A tryptophan sits on one of the strands that form the binding site on this target, an (S)-ureidoglycine aminohydrolase cupin domain-containing protein from Actinomycetes. The binder is a 112-residue nanobody.

Target sequence: MRKSQIDATEYEPFLEDGQQLGEVHWLRQSSGAEVVHLAGVWRISPEEAPESFEYPFETEETIHVLEGSVTIDVPGAEPLFLTEGDIASFTKGTVSTWTVQAPFRKFFVCS

Starting binder: EVQLVESGGGLVQAGGSLRLSCVASGIDVEDDYLAWYRQPPGNERDWVATIGGDKTKYADSVKGRFTVSRDNAKNTLYLQMNSLEPEDTATYYCWDRNKPIWGQGTLVTVSS

Modelled complex:
């Protein structure tokens, strides 16, 4: 059993392709041969946020936007705009491009 | 079979050094996001250090004392721990985000 808060202050760097892309506060980092379960809060500041970035969904992922907004572009679909309070879910294997309006925070669950 | 196996833990006096290894088998960890965590007795697991691509990051409590590195040819992640303090006493775990998978841990005890 794990408990935390969406306004937790303990974050670690989130690295992608050898670059820092925001920070993460992990709630769950479970793994097993047949089970993936990752959960936490990801944040990115205006100073860190790139204009856009590629985000391949390597797991099933569900998010709840806690702060800021994002446009998520998936080839062959209309752009998805999410703002504070919105929830969305994405299928493993989806390739996306994220345009974040920082400061941005999301709660996420990957499985 | 797929696993990460930590080794190199043990008993060491304060001010001493240890080098931990995390060897991957059955999987390739080249270019993966790899991290060290530690769990002090009776406490939650804390982040220690991360390596992703060429970039390394450290928790404030270990900066300047610990160094994370990898040897892709040996499929191995390392943690060099210098100037050890009693507060560094913990079970140390490696984690590969890209799989994801945990190692089983190696115990480090730092005595004063």

Numbering is sequential along each chain and follows no antibody scheme. All structures are computed, and every effect comes from comparing modelled interfaces, with nothing measured.

The tryptophan, the target's Trp26, lies against the binder's Trp95. Nearby, the binder's CDR3 and framework meet the target's Gln29 and Ser31, while CDR1 and CDR2 cover the target's stretch from Pro13 to Gln20. Each mutant is made from and compared with the reference, the best design so far, beginning with the starting binder.

## Mutant 1: position 100

Proline 100 to leucine gives a predicted loss in affinity. This CDR3 proline rests against the target's Ser31 and Val36, and its backbone hydrogen-bonds to that serine. The mutant cannot be placed reliably, so its contacts offer no explanation.

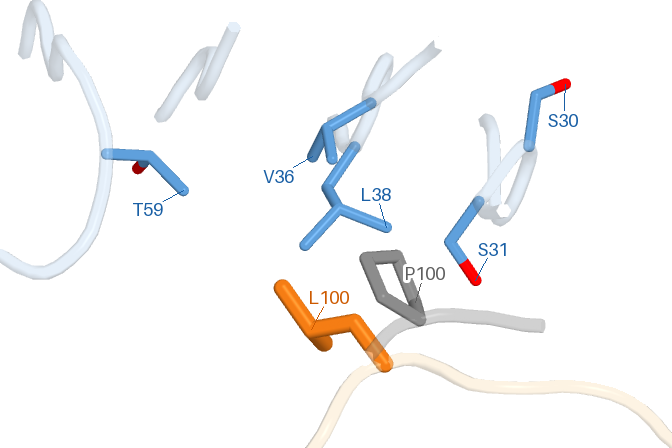
Proline 100 to leucine near the target's Ser31, Val36 and Leu38, with the old side chain gray, the new one orange and target residues blue. The close-ups each come from a single predicted structure, whose polar contacts are dashed; the discussion ignores those that don't recur across predictions.

## Mutant 2: position 95

The verdict on tryptophan 95 to methionine is much poorer predicted binding. The broad CDR3 ring lies against the target's Trp26 and Gln29, and without it no dependable pose emerges. A slim, flexible methionine probably cannot replace that flat surface.

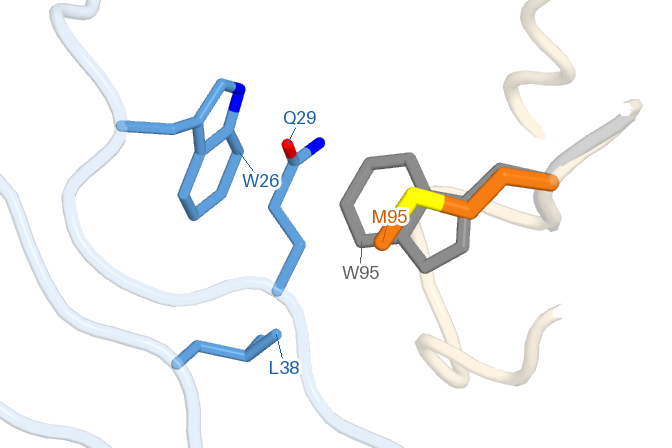
Tryptophan 95 to methionine, laid onto the reference pose, with the target's Trp26, Gln29 and Leu38.

## Mutant 3: positions 52, 53 and 57

With glycine 52 to threonine, glycine 53 to asparagine and lysine 57 to leucine introduced in CDR2, predicted affinity falls sharply. The glycines only graze the target near Gly18, while the lysine contacts the target's Pro13 and hydrogen-bonds to its Gln20. Leucine cannot make that side-chain bond, but the pose is uncertain and no swap can be singled out.

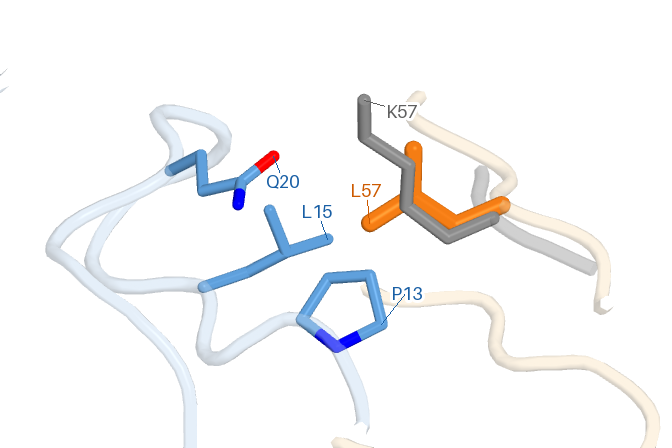
Lysine 57 to leucine with the target's Pro13, Leu15 and Gln20.

## Mutant 4: positions 100 and 101

Proline 100 to serine with isoleucine 101 to threonine gives a large predicted loss in affinity. Both swaps make CDR3 more polar beside the target's Ser31, which the isoleucine only brushes. Less nonpolar cover for the target's Val36 may matter, although the model settles on no clear arrangement.

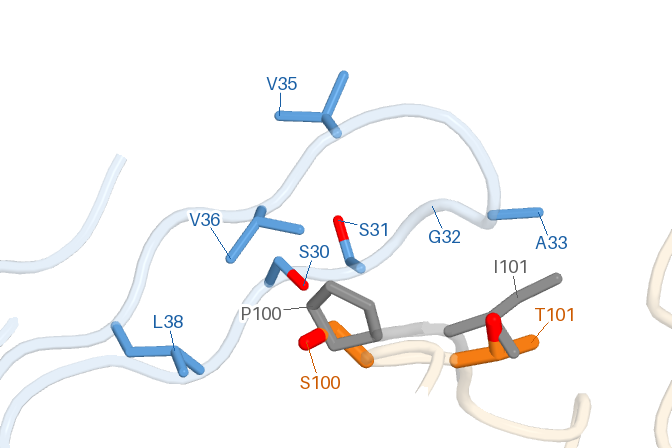
Proline 100 to serine and isoleucine 101 to threonine with the target's Ser31, Gly32 and Val36.

## Mutant 5: positions 50, 57 and 100

For threonine 50 to tyrosine, lysine 57 to valine and proline 100 to histidine, the prediction is much poorer binding. These swaps disturb contacts with the target's Leu15, Gln20 and Val36, respectively, all at once. No trustworthy pose remains to show which matters.

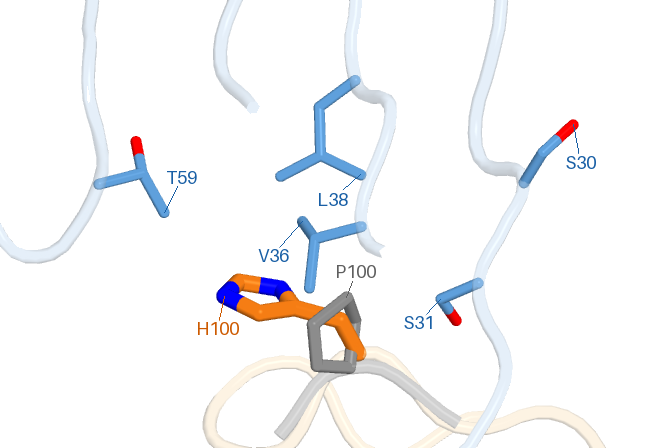
Proline 100 to histidine with the target's Ser31, Val36 and Leu38.

## Mutant 6: position 55

With lysine 55 to asparagine introduced, predicted affinity rises sharply. The CDR2 lysine simply leans on the target's Gly18, whereas asparagine hydrogen-bonds to its backbone. A short amide seems well suited to a loop glycine, which offers only main-chain partners. The binder's Lys57 also settles against the target's Leu15 and Gln20, although the binder's Arg97 loses its bond to that leucine's backbone. This mutant becomes the reference.

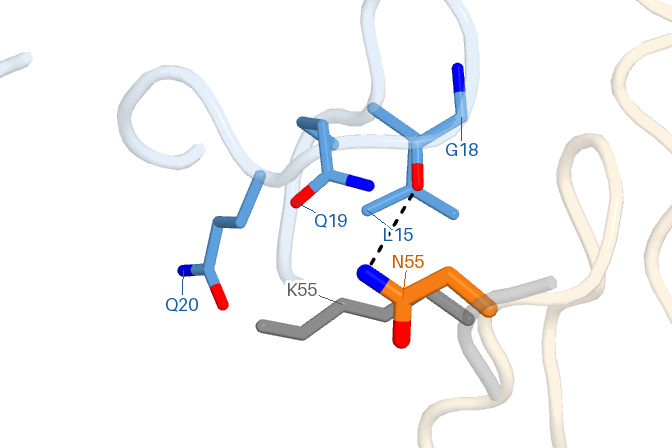
Lysine 55 to asparagine with the target's Leu15, Gly18 and Gln20.

## Mutant 7: positions 33 and 95

Tyrosine 33 to valine with tryptophan 95 to glutamine gives a large predicted loss in affinity. In CDR1, valine keeps the tyrosine's contact with the target's Leu15 but loses the target's Phe14 and the hydrogen bond to its Pro13 backbone. Glutamine bonds to the target's Gln29 but no longer covers its Trp26 and Leu38. The new polar contact apparently cannot repay the lost aromatic surface.

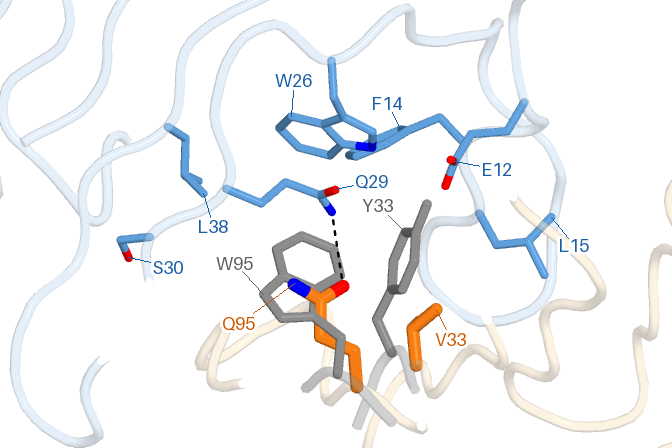
Tyrosine 33 to valine and tryptophan 95 to glutamine with the target's Phe14, Leu15, Trp26 and Gln29.

## Mutant 8: position 99

Lysine 99 to glutamate leaves predicted binding essentially unaffected. Either side chain only skims the target's Val36, so this CDR3 position seems too peripheral for the charge reversal to register. The reference keeps lysine.

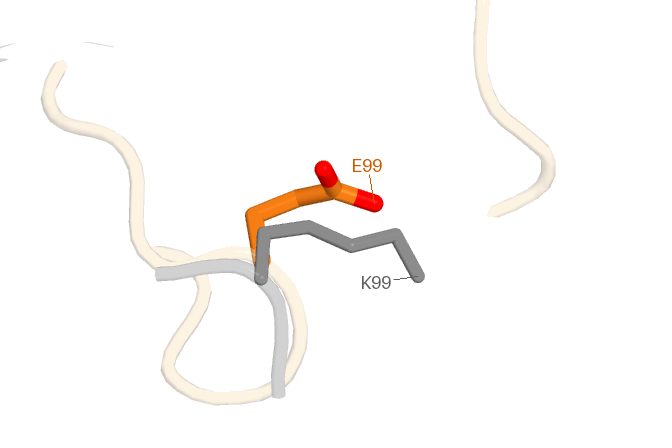
Lysine 99 to glutamate, with no target residue close enough to be drawn.

## Mutant 9: positions 33, 52 and 53

With tyrosine 33 to glutamine, glycine 52 to phenylalanine and glycine 53 to alanine introduced, predicted affinity drops steeply. Glutamine trades the tyrosine's contacts for a bond to the target's Leu15 backbone, phenylalanine spreads from that residue to Gly18, and alanine remains marginal. Meanwhile the binder's Thr50 loses the target's Leu15, and its Lys57 stops lying against the target's Gln20. The added bulk may push CDR2 out of place.

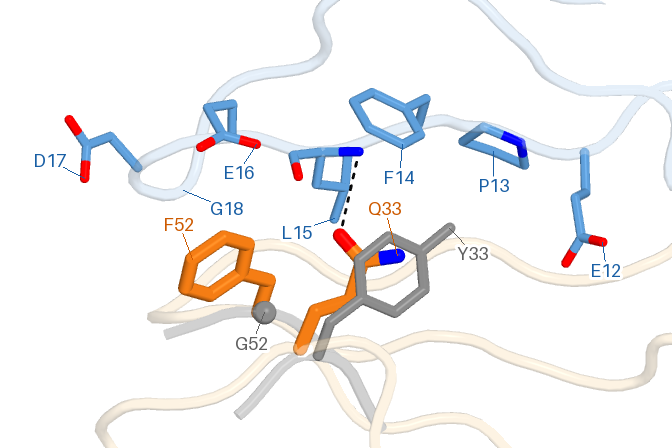
Glycine 52 to phenylalanine and tyrosine 33 to glutamine with the target's Pro13 through Gly18.

## Mutant 10: positions 57 and 99

Lysine 57 to tyrosine with lysine 99 to phenylalanine gives a predicted gain in affinity. Tyrosine covers the target's Pro13, Leu15 and Gln20, as lysine does, and hydrogen-bonds to the Gln20 backbone. Phenylalanine only brushes the target's Ala33 and Val36. A ring may suit the Pro13 and Leu15 surface, but neither swap is tested alone. Although the binder's Arg97 loses the target's Phe14 and its salt bridge to Glu16, both swaps enter the reference.

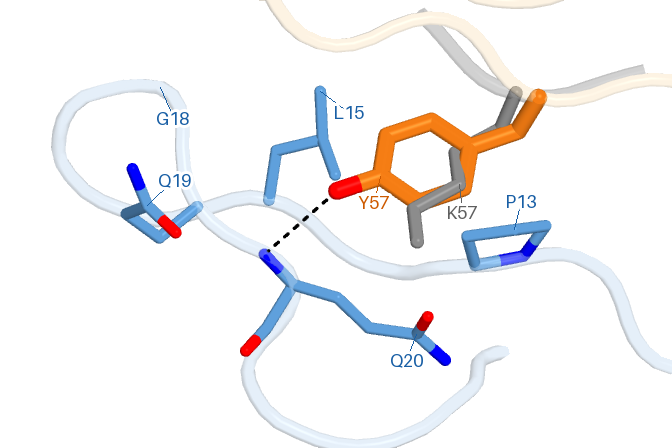
Lysine 57 to tyrosine with the target's Pro13, Leu15 and Gln20.

## Mutant 11: positions 51 and 97

The verdict on isoleucine 51 to valine with arginine 97 to phenylalanine is much poorer predicted binding. The CDR2 isoleucine hardly reaches the target's Leu15, while the CDR3 arginine now lies against the target's Trp26 and Leu38. Replacing a flexible cation with a rigid ring is the more drastic change, but without a reliable pose the cause stays open.

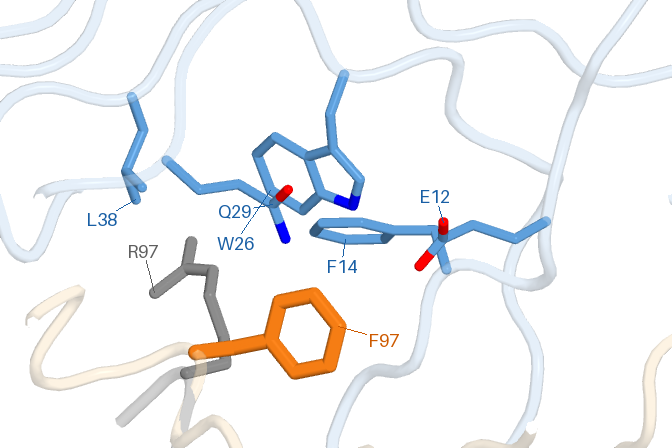
Arginine 97 to phenylalanine, laid onto the reference pose, with the target's Phe14, Trp26 and Leu38.

## Mutant 12: positions 99 and 100

With phenylalanine 99 to glutamate and proline 100 to isoleucine introduced, predicted affinity falls sharply. Glutamate makes no lasting contact. Isoleucine keeps the target's Val36 and adds its Leu38 and a backbone bond to its Ser31. Farther away, the binder's Tyr33 shifts from the target's Pro13 and Phe14 toward Glu16, Asp17 and Gly18, and the binder's Tyr57 loses its hydrogen bond. The local contacts do not explain the loss, though this wider shift might.

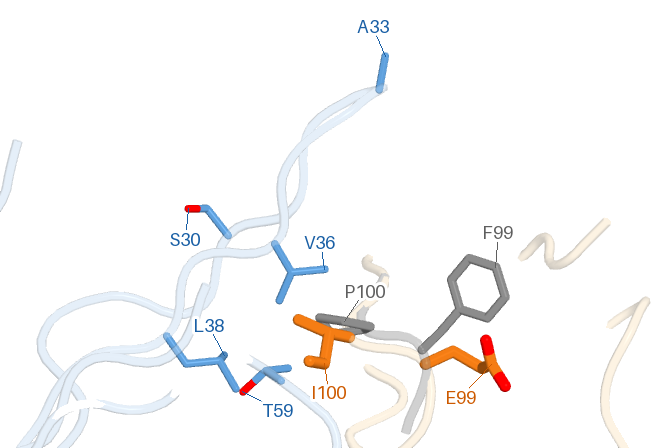
Proline 100 to isoleucine and phenylalanine 99 to glutamate with the target's Ala33, Val36 and Leu38.

## Mutant 13: positions 33, 97 and 100

Tyrosine 33 to aspartate, arginine 97 to lysine and proline 100 to leucine together give a predicted gain in affinity. Aspartate gives up the target's Pro13 and Phe14, keeps Leu15 and hydrogen-bonds to the backbone of Asp17 and Gly18, as suits a carboxylate facing loop amides. Lysine leaves the target's Trp26 and Leu38 to contact Phe14, bond to the Leu15 backbone and form a salt bridge with Glu16.

Leucine spans the target's Val36 and Leu38, and its backbone bonds to Ser31 and Gly32. The same swap alone lowers predicted affinity in the starting binder, so its value probably depends on context. All three swaps enter the reference, sharing the credit.

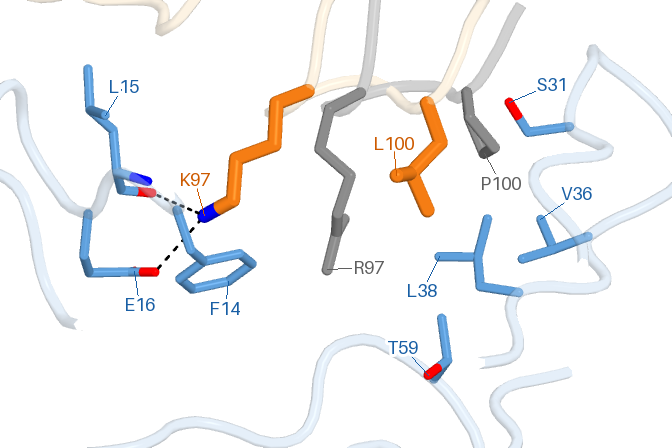
Proline 100 to leucine and arginine 97 to lysine with the target's Phe14, Glu16, Ser31, Val36 and Leu38.

## Mutant 14: positions 51 and 57

For isoleucine 51 to valine with tyrosine 57 to glycine, predicted binding is about the same. Position 51 stays marginal, while glycine gives up nearly all the tyrosine's contact with the target's Pro13, Leu15 and Gln20. The binder's Asn55 comes to rest on the target's Leu15, perhaps compensating. The ring appears dispensable here, but the reference is unchanged.

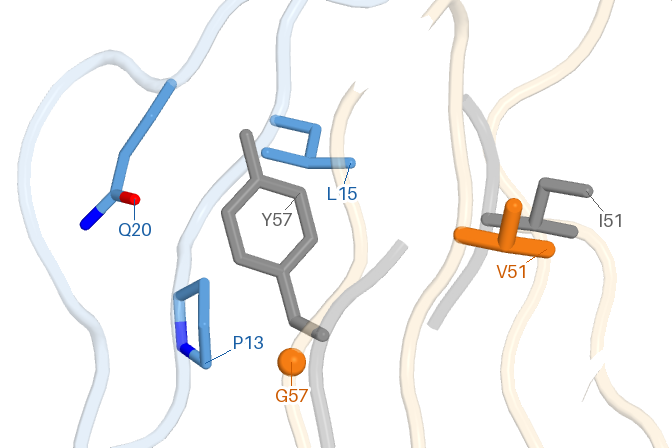
Tyrosine 57 to glycine and isoleucine 51 to valine with the target's Pro13, Leu15 and Gln20.

## Mutant 15: positions 52, 53 and 101

With glycine 52 to aspartate, glycine 53 to arginine and isoleucine 101 to tyrosine introduced, predicted affinity drops steeply. Aspartate presses against the target's Leu15 and Gly18, arginine scarcely engages, and tyrosine reaches the target's Gly32 and Ala33. The binder's Asp33 and Asn55 lose their bonds to the target's Asp17–Gly18 backbone, suggesting crowding at that loop.

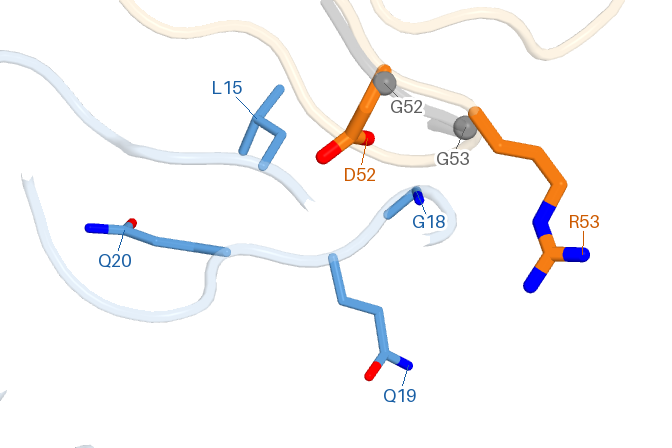
Glycine 52 to aspartate and glycine 53 to arginine with the target's Leu15, Gly18 and Gln19.

## Mutant 16: position 52

Glycine 52 to arginine gives a large predicted loss in affinity and no credible pose. The glycine makes only glancing contact with the target's Leu15 and Gly18, yet this swap shows that the position matters by itself. It probably leaves room for the target's loop or permits a backbone shape that CDR2 needs.

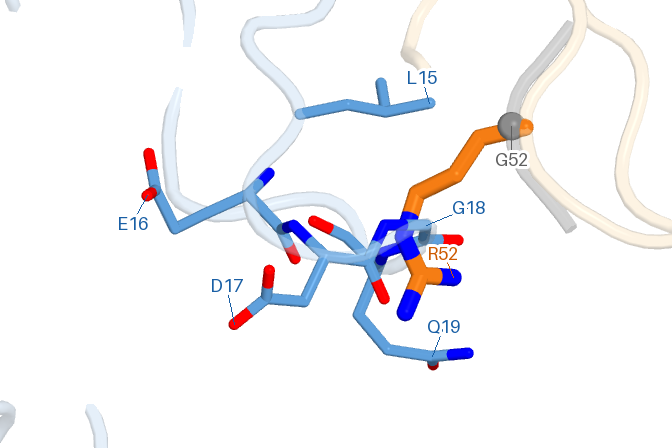
Glycine 52 to arginine, laid onto the reference pose, with the target's Leu15 through Gln19.

## Mutant 17: positions 53 and 97

The verdict on glycine 53 to arginine with lysine 97 to valine is poorer predicted binding. Arginine gains a salt bridge and a backbone hydrogen bond with the target's Asp17. Valine, short and uncharged, loses the lysine's hold on the target's Phe14, Leu15 and Glu16. The binder's Asp33 and Asn55 also lose bonds to the target's loop, and the new ion pair apparently cannot offset these losses.

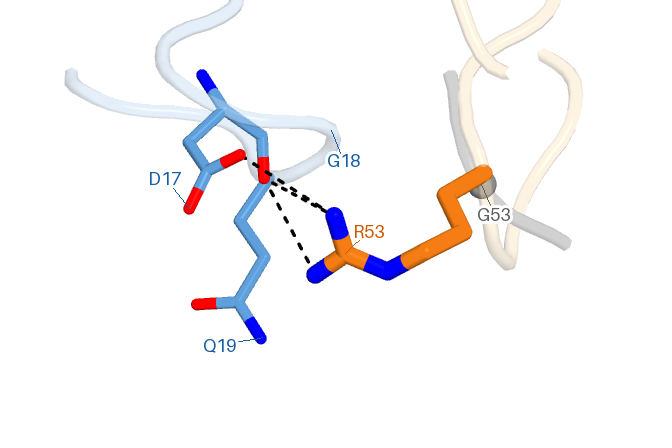
Glycine 53 to arginine with the target's Asp17, Gly18 and Gln19.

## Mutant 18: positions 51 and 95

With isoleucine 51 to leucine and tryptophan 95 to glycine introduced, predicted affinity falls sharply. Neither new residue keeps a stable contact, so the tryptophan's interactions with the target's Trp26, Gln29 and Ser31 vanish. The binder's Lys97 gains a salt bridge to the target's Glu12 but leaves its Phe14. The missing ring is the likelier cause, consistent with the methionine mutant.

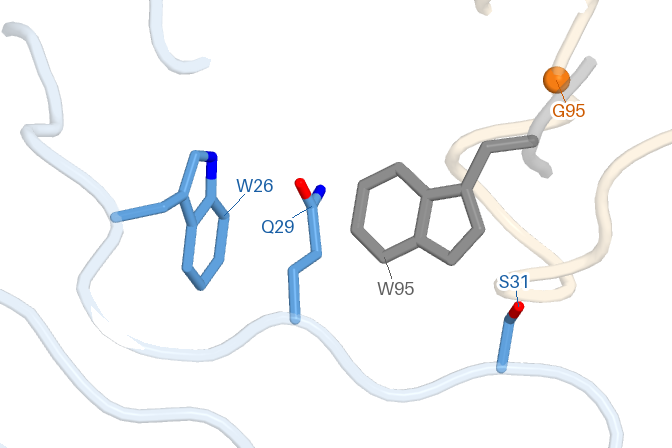
Tryptophan 95 to glycine with the target's Trp26, Gln29 and Ser31.

## Mutant 19: positions 52, 97 and 100

Glycine 52 to proline, lysine 97 to valine and leucine 100 to methionine together give a large predicted loss in affinity. Proline meets the target's Leu15 and Gly18, while the binder's Asp33 and Asn55 again lose bonds to that loop. Valine forfeits the salt bridge to the target's Glu16. Methionine keeps the target's Ser31 and Val36 but loses Gly32 and Leu38. Any of the three may contribute.

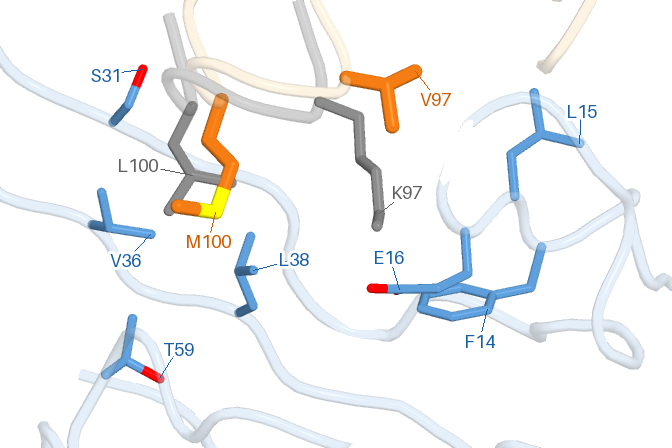
Leucine 100 to methionine and lysine 97 to valine with the target's Phe14, Glu16, Val36 and Leu38.

## The final design

Mutant 13 is the best design overall, with a confidently modelled interface and much stronger predicted binding than the start. It carries the new residues Asp33, Asn55, Tyr57, Lys97, Phe99 and Leu100.

Final binder: EVQLVESGGGLVQAGGSLRLSCVASGIDVEDDDLAWYRQPPGNERDWVATIGGDNTYYADSVKGRFTVSRDNAKNTLYLQMNSLEPEDTATYYCWDKNFLIWGQGTLVTVSS

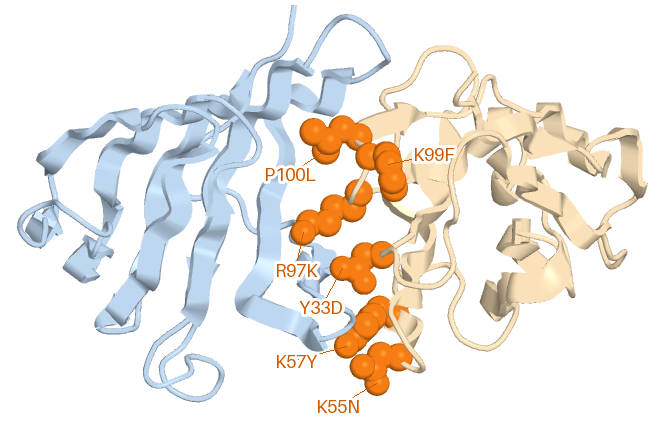
The final complex, with the target pale blue, the binder pale orange and side chains that differ from the start as orange spheres.

## What the target wants

The predictions favor tryptophan at binder position 95, against the target's Trp26 and Gln29. Around it, the untested framework residues Tyr37, Trp47 and Trp102 cover the target's Glu12, Pro13, Gln29 and Ser31, and the binder's Glu44 pairs with the target's Arg2.

At the target's Asp17–Gly18 loop, they favor short polar side chains that bond to backbone. Asparagine at binder position 55 is the only gain traced to a single swap. Aspartate at 33 is favored as part of a set with lysine at 97, whose long cation reaches the target's Glu16, and leucine at 100, which covers the target's Val36 and Leu38. Binder positions 57 and 99 appear more tolerant.

The main things to avoid are replacing the binder's Trp95, adding a side chain at its Gly52 and putting a nonpolar residue at its position 97, since every mutant that does so is predicted to bind more weakly. New contacts that come at the expense of the bonds to the target's loop backbone are likewise disfavored.